Minibinder design against a DUF4186 domain-containing protein from Actinomycetes

Target sequence: MTSSPDPRSLDQLLDALARQPFRARFHLRGRDRATAGLKGPATLRWHAYDLIAKRLAPAEPYKDGRQTPYRGHPVFVAQHATATCCRSCLQRWHGIPKGRTLTRDEHVYVVDVICHWIAREMAGGAFSGQDPCRADPDHEIS

Starting binder, 75 residues: QEEEEYEFPSEEIYERMARAIAELKRRNPDFDERDFIYMFYSLRYEARGVLSDEEILERVTSIFRRRIRRLRRRQ

In silico complex, binder last:
């Protein structure tokens, strides 16, 4: 497997993820969309590396990374839209095993997915719909 | 419970990182900036509370500069 995914591959992946109704409801809106425009793609990529290194990459992140907020930064919104919000989601939807720190290639992959979703979202029109419901079907298991 | 304030590196650190990456790319056409970035953020996480962002950047830059010296020997 290559460590640098083809943009066409990423488009196919994002289209597949958007078939899940919960994921399809996430869009950059309001303050998060404004932040994405103001910061620009280079700064957002830097932020994604930071946030992923802190919140997702460790072998056993606090609460499996399930504390990813639904809003407050464009990367957080992207994480929910792309199933990169927790280690369980990462294993289920991206085939990246839990129980170990992300490798360099996996870290780069996750950031590439996040940044590609943000870029597609910003190329589209603004959205004014309601925020998604609080329930996340992947995180309702007790 | 545990509340953690996350602080991104300053814009000055981002600018300095970009300059370091540009230097390394100029000196080694096979340099992949993603290796630099991964090492920076990995060290930043591991050394939280111990090293400043400036110290981390200097250490990572030094490692990659040293790697260029090794490549020159290996022709």
């Amino acid at each position: 497997m290559t460590s640098s995914p083809d943009p066409r591959s990423l488009d196919q992946l994002l289209d597949a993820l958007a078939r899940q109704p919960f994921r399809a409801r996430f869009h950059l809106r309001g303050r998060d969309r404004a932040t994405a425009g103001l910061k620009g793609p280079a700064t957002l990529r830097w932020h994604a590396y930071d946030l992923i290194a802190k919140r997702l990459a460790p072998a056993e992140p606090y609460k499996d990374g399930r504390q990813t907020p639904y809003r407050g930064h464009p990367v957080f919104v992207a994480q929910h839209a792309t199933a990169t919000c927790c280690r369980s989601c990462l294993q289920r939807w991206h085939g990246i095993p839990k129980g170990r720190t992300l490798t360099r290639d996996e870290h780069v992959y996750v950031v590439d997915v996040i940044c590609h979703w943000i870029a597609r979202e910003m190329a589209g029109g603004a959205f004014s719909g309601q925020d998604p419901c609080r329930a996340d079907p992947d995180h309702e298991i007790s | 419970q545990e509340e953690e304030e996350y602080e991104f590196p300053s814009e000055e650190i981002y600018e300095r990182m970009a300059r370091a990456i540009a230097e390394l790319k100029r000196r080694n056409p096979d340099f992949d900036e993603r290796d630099f970035i991964y090492m920076f953020y990995s060290l930043r996480y591991e050394a939280r509370g111990v090293l400043s962002d400036e110290e981390i950047l200097e250490r990572v830059t030094s490692i990659f500069r040293r790697r260029i010296r090794r490549l020159r020997r290996r022709q």

The site centred on a helical stretch of the target carrying W46, H47, Y49, D50, L51 and K54, with H73 in a loop and R104, H107 and V108 on another helix. The binder met it with its N-terminal loop (Y6, F8), helix 1 (Y14, M17), loop residue D32 and helix 2 (R34 to Y45). All structures and binding effects here were computed, so they are plausible estimates rather than measurements. Mutations always refer to the binder, and each step was compared with the current lead, initially the starting design.

Step 1. P9→L + D32→K greatly reduced predicted binding. Both were loop positions: P9 had only grazed target D50, while D32 had formed a salt bridge with target R104. The variant could not be placed reliably. Lysine would be expected to repel R104, but losing proline's rigidity may also have mattered.

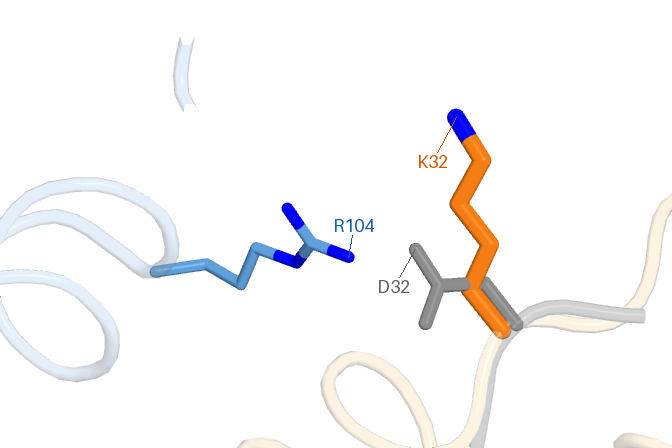
D32→K near target R104, with the variant overlaid on the earlier pose; in close-ups the old side chain is gray, the new one orange and target residues blue. In every panel, a dashed line is a polar contact in that particular model; some don't hold up in repeat predictions, and the text doesn't count them.

Step 2. Y41→M left predicted binding essentially unchanged. In helix 2, tyrosine had lain against target W46, Y49 and D50 and hydrogen-bonded to the W46 backbone. Methionine reached the same residues without that bond, suggesting that a nonpolar side chain could serve here. The lead kept Y41.

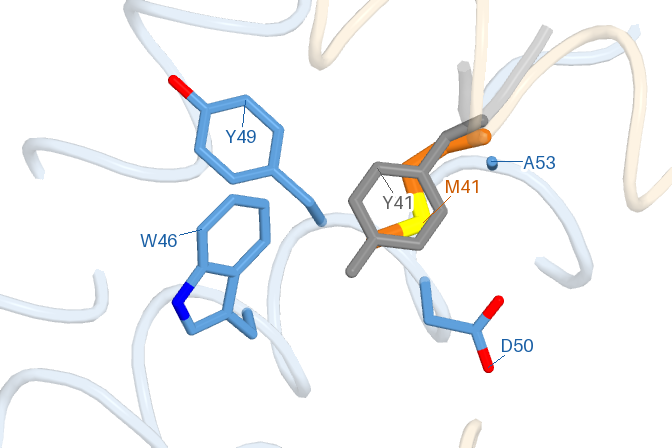
Y41→M with target W46, Y49, D50 and A53.

Step 3. Y14→L + D32→W gave a much poorer predicted binder. Y14, in helix 1, had rested on target W46 and H47, and tryptophan could not reproduce D32's salt bridge to target R104. No dependable pose emerged, and the two effects could not be separated.

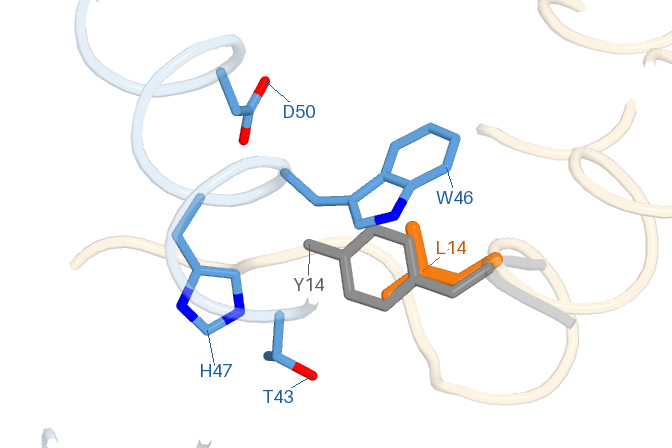
Y14→L with target T43, W46, H47 and D50.

Step 4. With P9→F + I21→A, computed binding went down. Loop residue P9 and helix 1 residue I21 had made only marginal contact with target D50 and W46, respectively, yet the variant's placement was uncertain. Those contacts explained little; the original residues may have supported the binder's own shape.

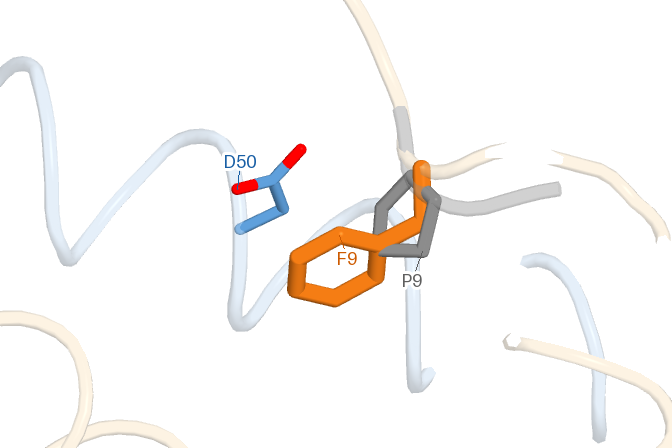
P9→F beside target D50.

Step 5. E7→G improved predicted binding. The glutamate had no consistent target contact, and glycine only brushed target D50 and K54. Neighbouring binder Y6, however, traded its nonpolar contact with target K54 for a backbone hydrogen bond and reached target F76, although binder R44 now lay near the like-charged K54. Glycine's flexibility may have let the loop settle better. This variant became the current lead.

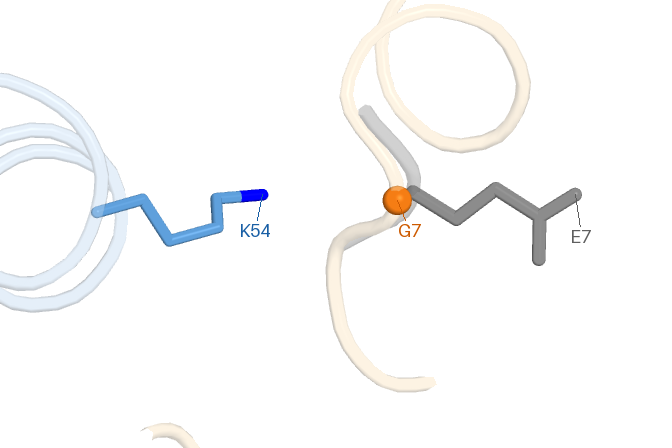
E7→G beside target K54.

Step 6. E2→L was predicted to be harmless but no help. Near the binder's N-terminus, glutamate had skimmed target T35 and G72, whereas leucine leaned on target H73. A nonpolar contact on this probably mobile tail seemed to count for little, and E2 stayed.

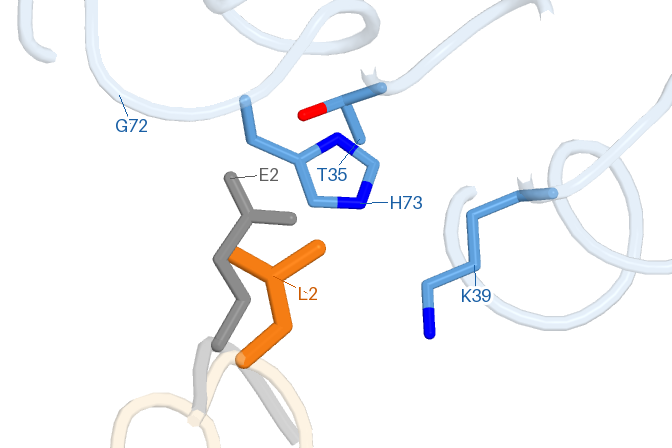
E2→L with target T35, K39, G72 and H73.

Step 7. Computed binding dropped sharply with R34→W + Y38→S. In helix 2, R34 had formed a salt bridge with target D112, while Y38 had lain along target R104 and H107, hydrogen-bonding to the R104 backbone. The variant had no trustworthy pose. Losing the charge, adding bulk at 34 or removing the ring at 38 could each have contributed.

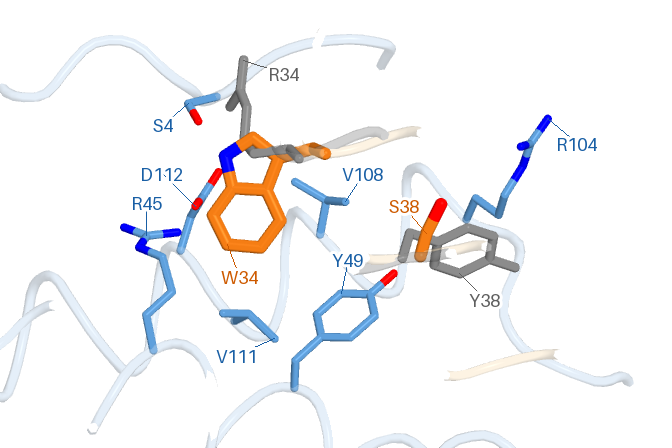
R34→W + Y38→S with target residues including R104, V108 and D112.

Step 8. I37→R was predicted to be very harmful. This helix 2 isoleucine had nestled against target W46 and Y49, and with arginine the binder could not be positioned with confidence. A long, charged side chain probably suited this aromatic patch poorly, especially with target R45 nearby.

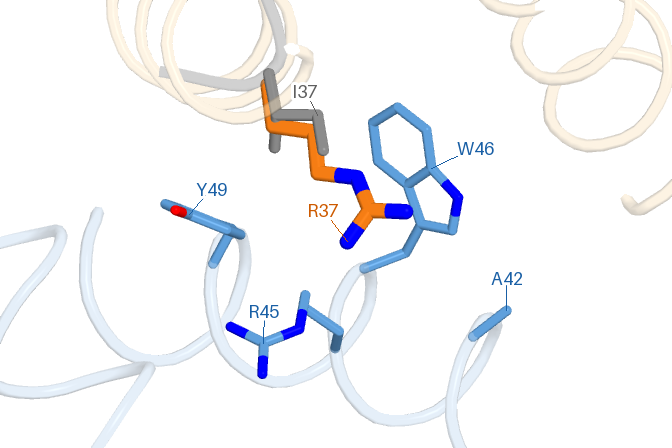
I37→R with target A42, R45, W46 and Y49.

Step 9. F8→M + R44→N made a poorer predicted binder. In the loop, methionine kept F8's contacts with target H47, D50 and L51 but missed H73. In helix 2, asparagine gave up R44's salt bridge to target D50, while removing the like-charge pairing with K54. The backbone hydrogen bond to target K54 shifted from binder Y6 to G7, and binder Y41 moved from target W46 toward A53. Either mutation could have been responsible.

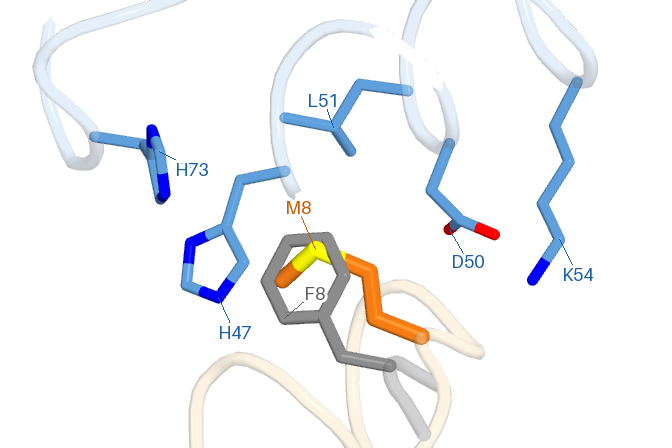
F8→M with target H47, D50, L51, K54 and H73.

Step 10. Y6→W made no real difference to computed binding. Tryptophan preserved the loop's backbone hydrogen bond to target K54 and its contact with F76, and also touched target G72 and hydrogen-bonded to its backbone. Either aromatic residue appeared adequate, and Y6 was retained.

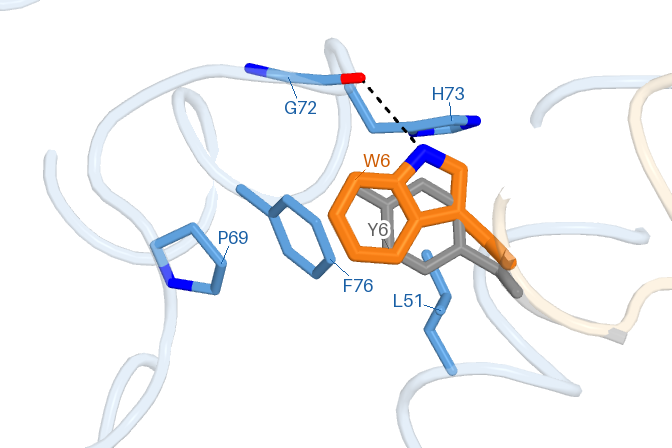
Y6→W with target L51, P69, G72, H73 and F76.

Step 11. Y41→F greatly improved predicted binding. Phenylalanine sat against target W46, Y49 and D50 as tyrosine had, without the hydrogen bond to the W46 backbone, and binder E2 gained a salt bridge with target K39. Methionine had also lacked the hydroxyl, with no benefit, so the site may have preferred a ring with no polar group to bury. The contacts alone did not explain the size of the gain. The variant became the current lead.

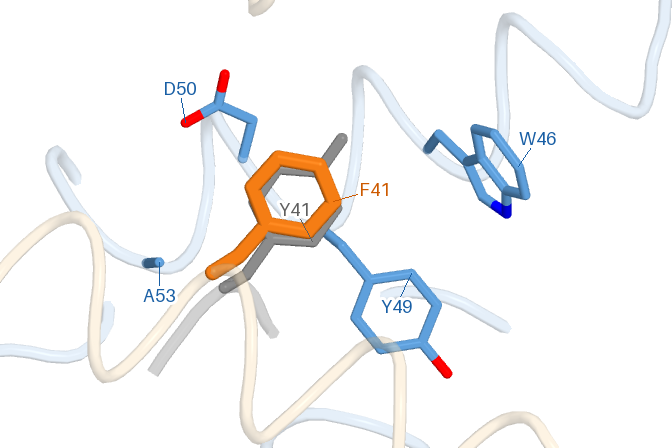
Y41→F with target W46, Y49, D50 and A53.

Step 12. Predicted binding was much reduced by F41→Y + Y45→V. Tyrosine at 41 regained its hydrogen bond to the target W46 backbone. Further along helix 2, valine still touched target A53 and K54 but fell short of P58, which Y45 had reached. Binder R34 also lost its salt bridge with target D112. Undoing step 11 could account for much of the drop, leaving valine's share unclear.

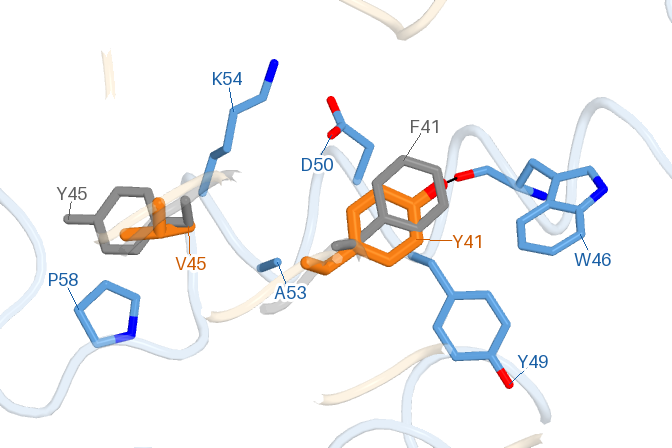
F41→Y + Y45→V with target W46, Y49, D50, A53, K54 and P58.

Step 13. After Y14→A, computed binding stayed about level. Alanine kept the contact with target W46 but not H47, and binder R34 gained a hydrogen bond to target S4. The ring thus seemed dispensable, which cast some suspicion on D32→W in step 3, although leucine at 14 was never tested alone. The lead kept Y14.

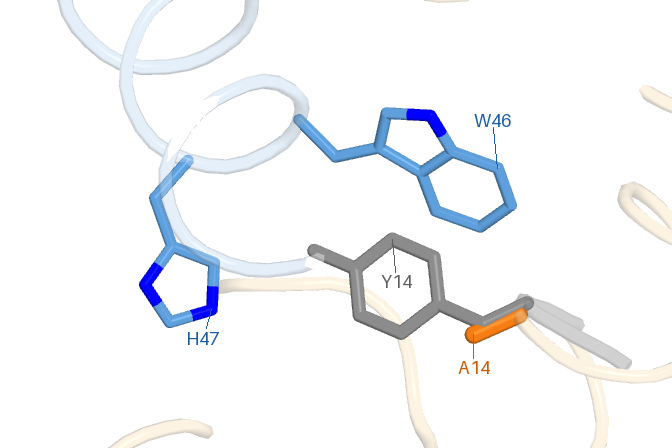
Y14→A with target W46 and H47.

Step 14. R34→Q was predicted to be neutral. Arginine had touched target S3, S4 and V108 and paired with D112, but lay close to the positive R104. Glutamine hydrogen-bonded to target R45 and Y49 and stayed against V108. The new bonds and the relief of repulsion may have offset the lost salt bridge. R34 remained.

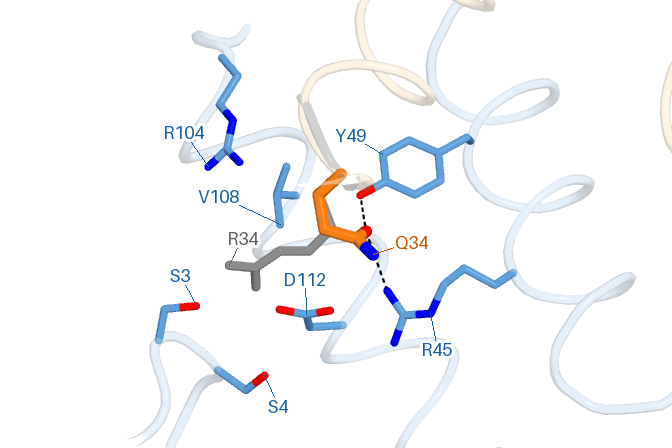
R34→Q with target residues including R45, Y49, R104, V108 and D112.

Step 15. Y14→E + Y38→K sent computed binding far down. Glutamate touched target W46 but no longer H47. Lysine kept Y38's contacts with target R104 and H107 and added Y49, while binder E2 lost its salt bridge to target K39. A positive charge in place of a ring beside R104 was a plausible cause, but so was an acid beside W46; alanine's tolerance at 14 said little about charge.

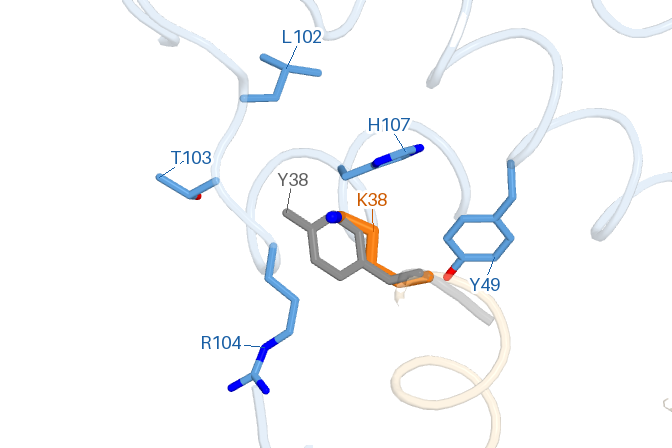
Y38→K with target Y49, L102, T103, R104 and H107.

Step 16. I37→A + Y38→W was predicted to be helpful. Alanine kept the contact with target Y49 and gave up W46, while tryptophan lay against target R104 and H107 as tyrosine had. Binder Y14 and R34 gained hydrogen bonds to target H47 and S4, respectively, and the salt bridge from binder E2 to target K39 was lost. The broader ring may have covered R104 better, with alanine letting helix 2 adjust, but neither mutation was tested alone. Both were kept.

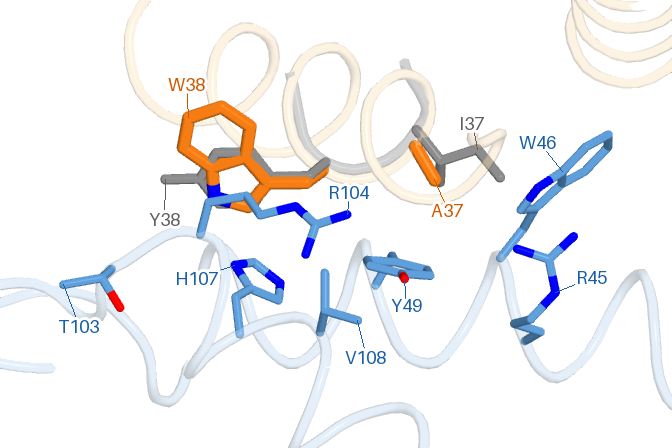
I37→A + Y38→W with target residues including W46, Y49, R104 and H107.

The best design overall came from step 16 and carried E7→G + I37→A + Y38→W + Y41→F. It was a far better predicted binder than the start, with a confidently modelled interface.

Final binder sequence: QEEEEYGFPSEEIYERMARAIAELKRRNPDFDERDFAWMFFSLRYEARGVLSDEEILERVTSIFRRRIRRLRRRQ

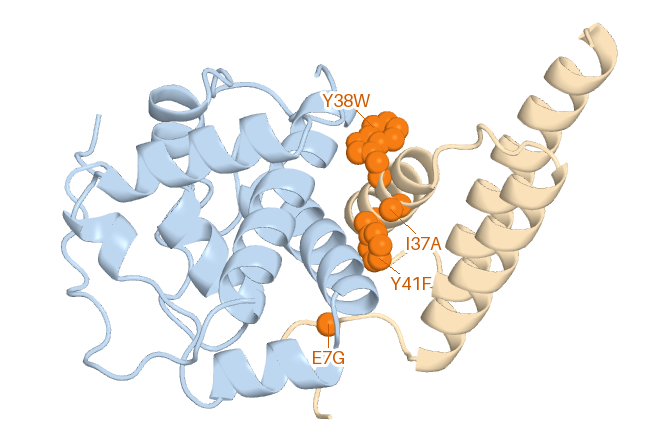
The final complex, with the target in pale blue, the binder in pale orange and side chains that differ from the start as orange spheres.

For this target, the predictions favored a nonpolar face on binder helix 2, bordered by charge pairs. Position 41, against target W46, Y49 and D50, did best as phenylalanine. Position 37 suited an uncharged, nonpolar residue, with alanine working alongside tryptophan at 38, whose ring covered target R104 and H107. In the N-terminal loop, glycine was favored at 7 and either tyrosine or tryptophan served at 6.

The best design also retained F8 against target H47, L51 and H73, and Y45 reaching target P58. Binder D32 and D35 paired with target R104, binder E33 with target R45, and binder R44 with target D50, though none of these was tested singly. Positions 2, 14 and 34 each tolerated a substitution.

The clearest thing to avoid was arginine at 37. On the weaker evidence of paired mutations, the predictions also argued against replacing P9 or D32, putting serine or lysine at 38, and changing F8 and R44 together. Extra hydrogen bonds did not by themselves improve predicted binding.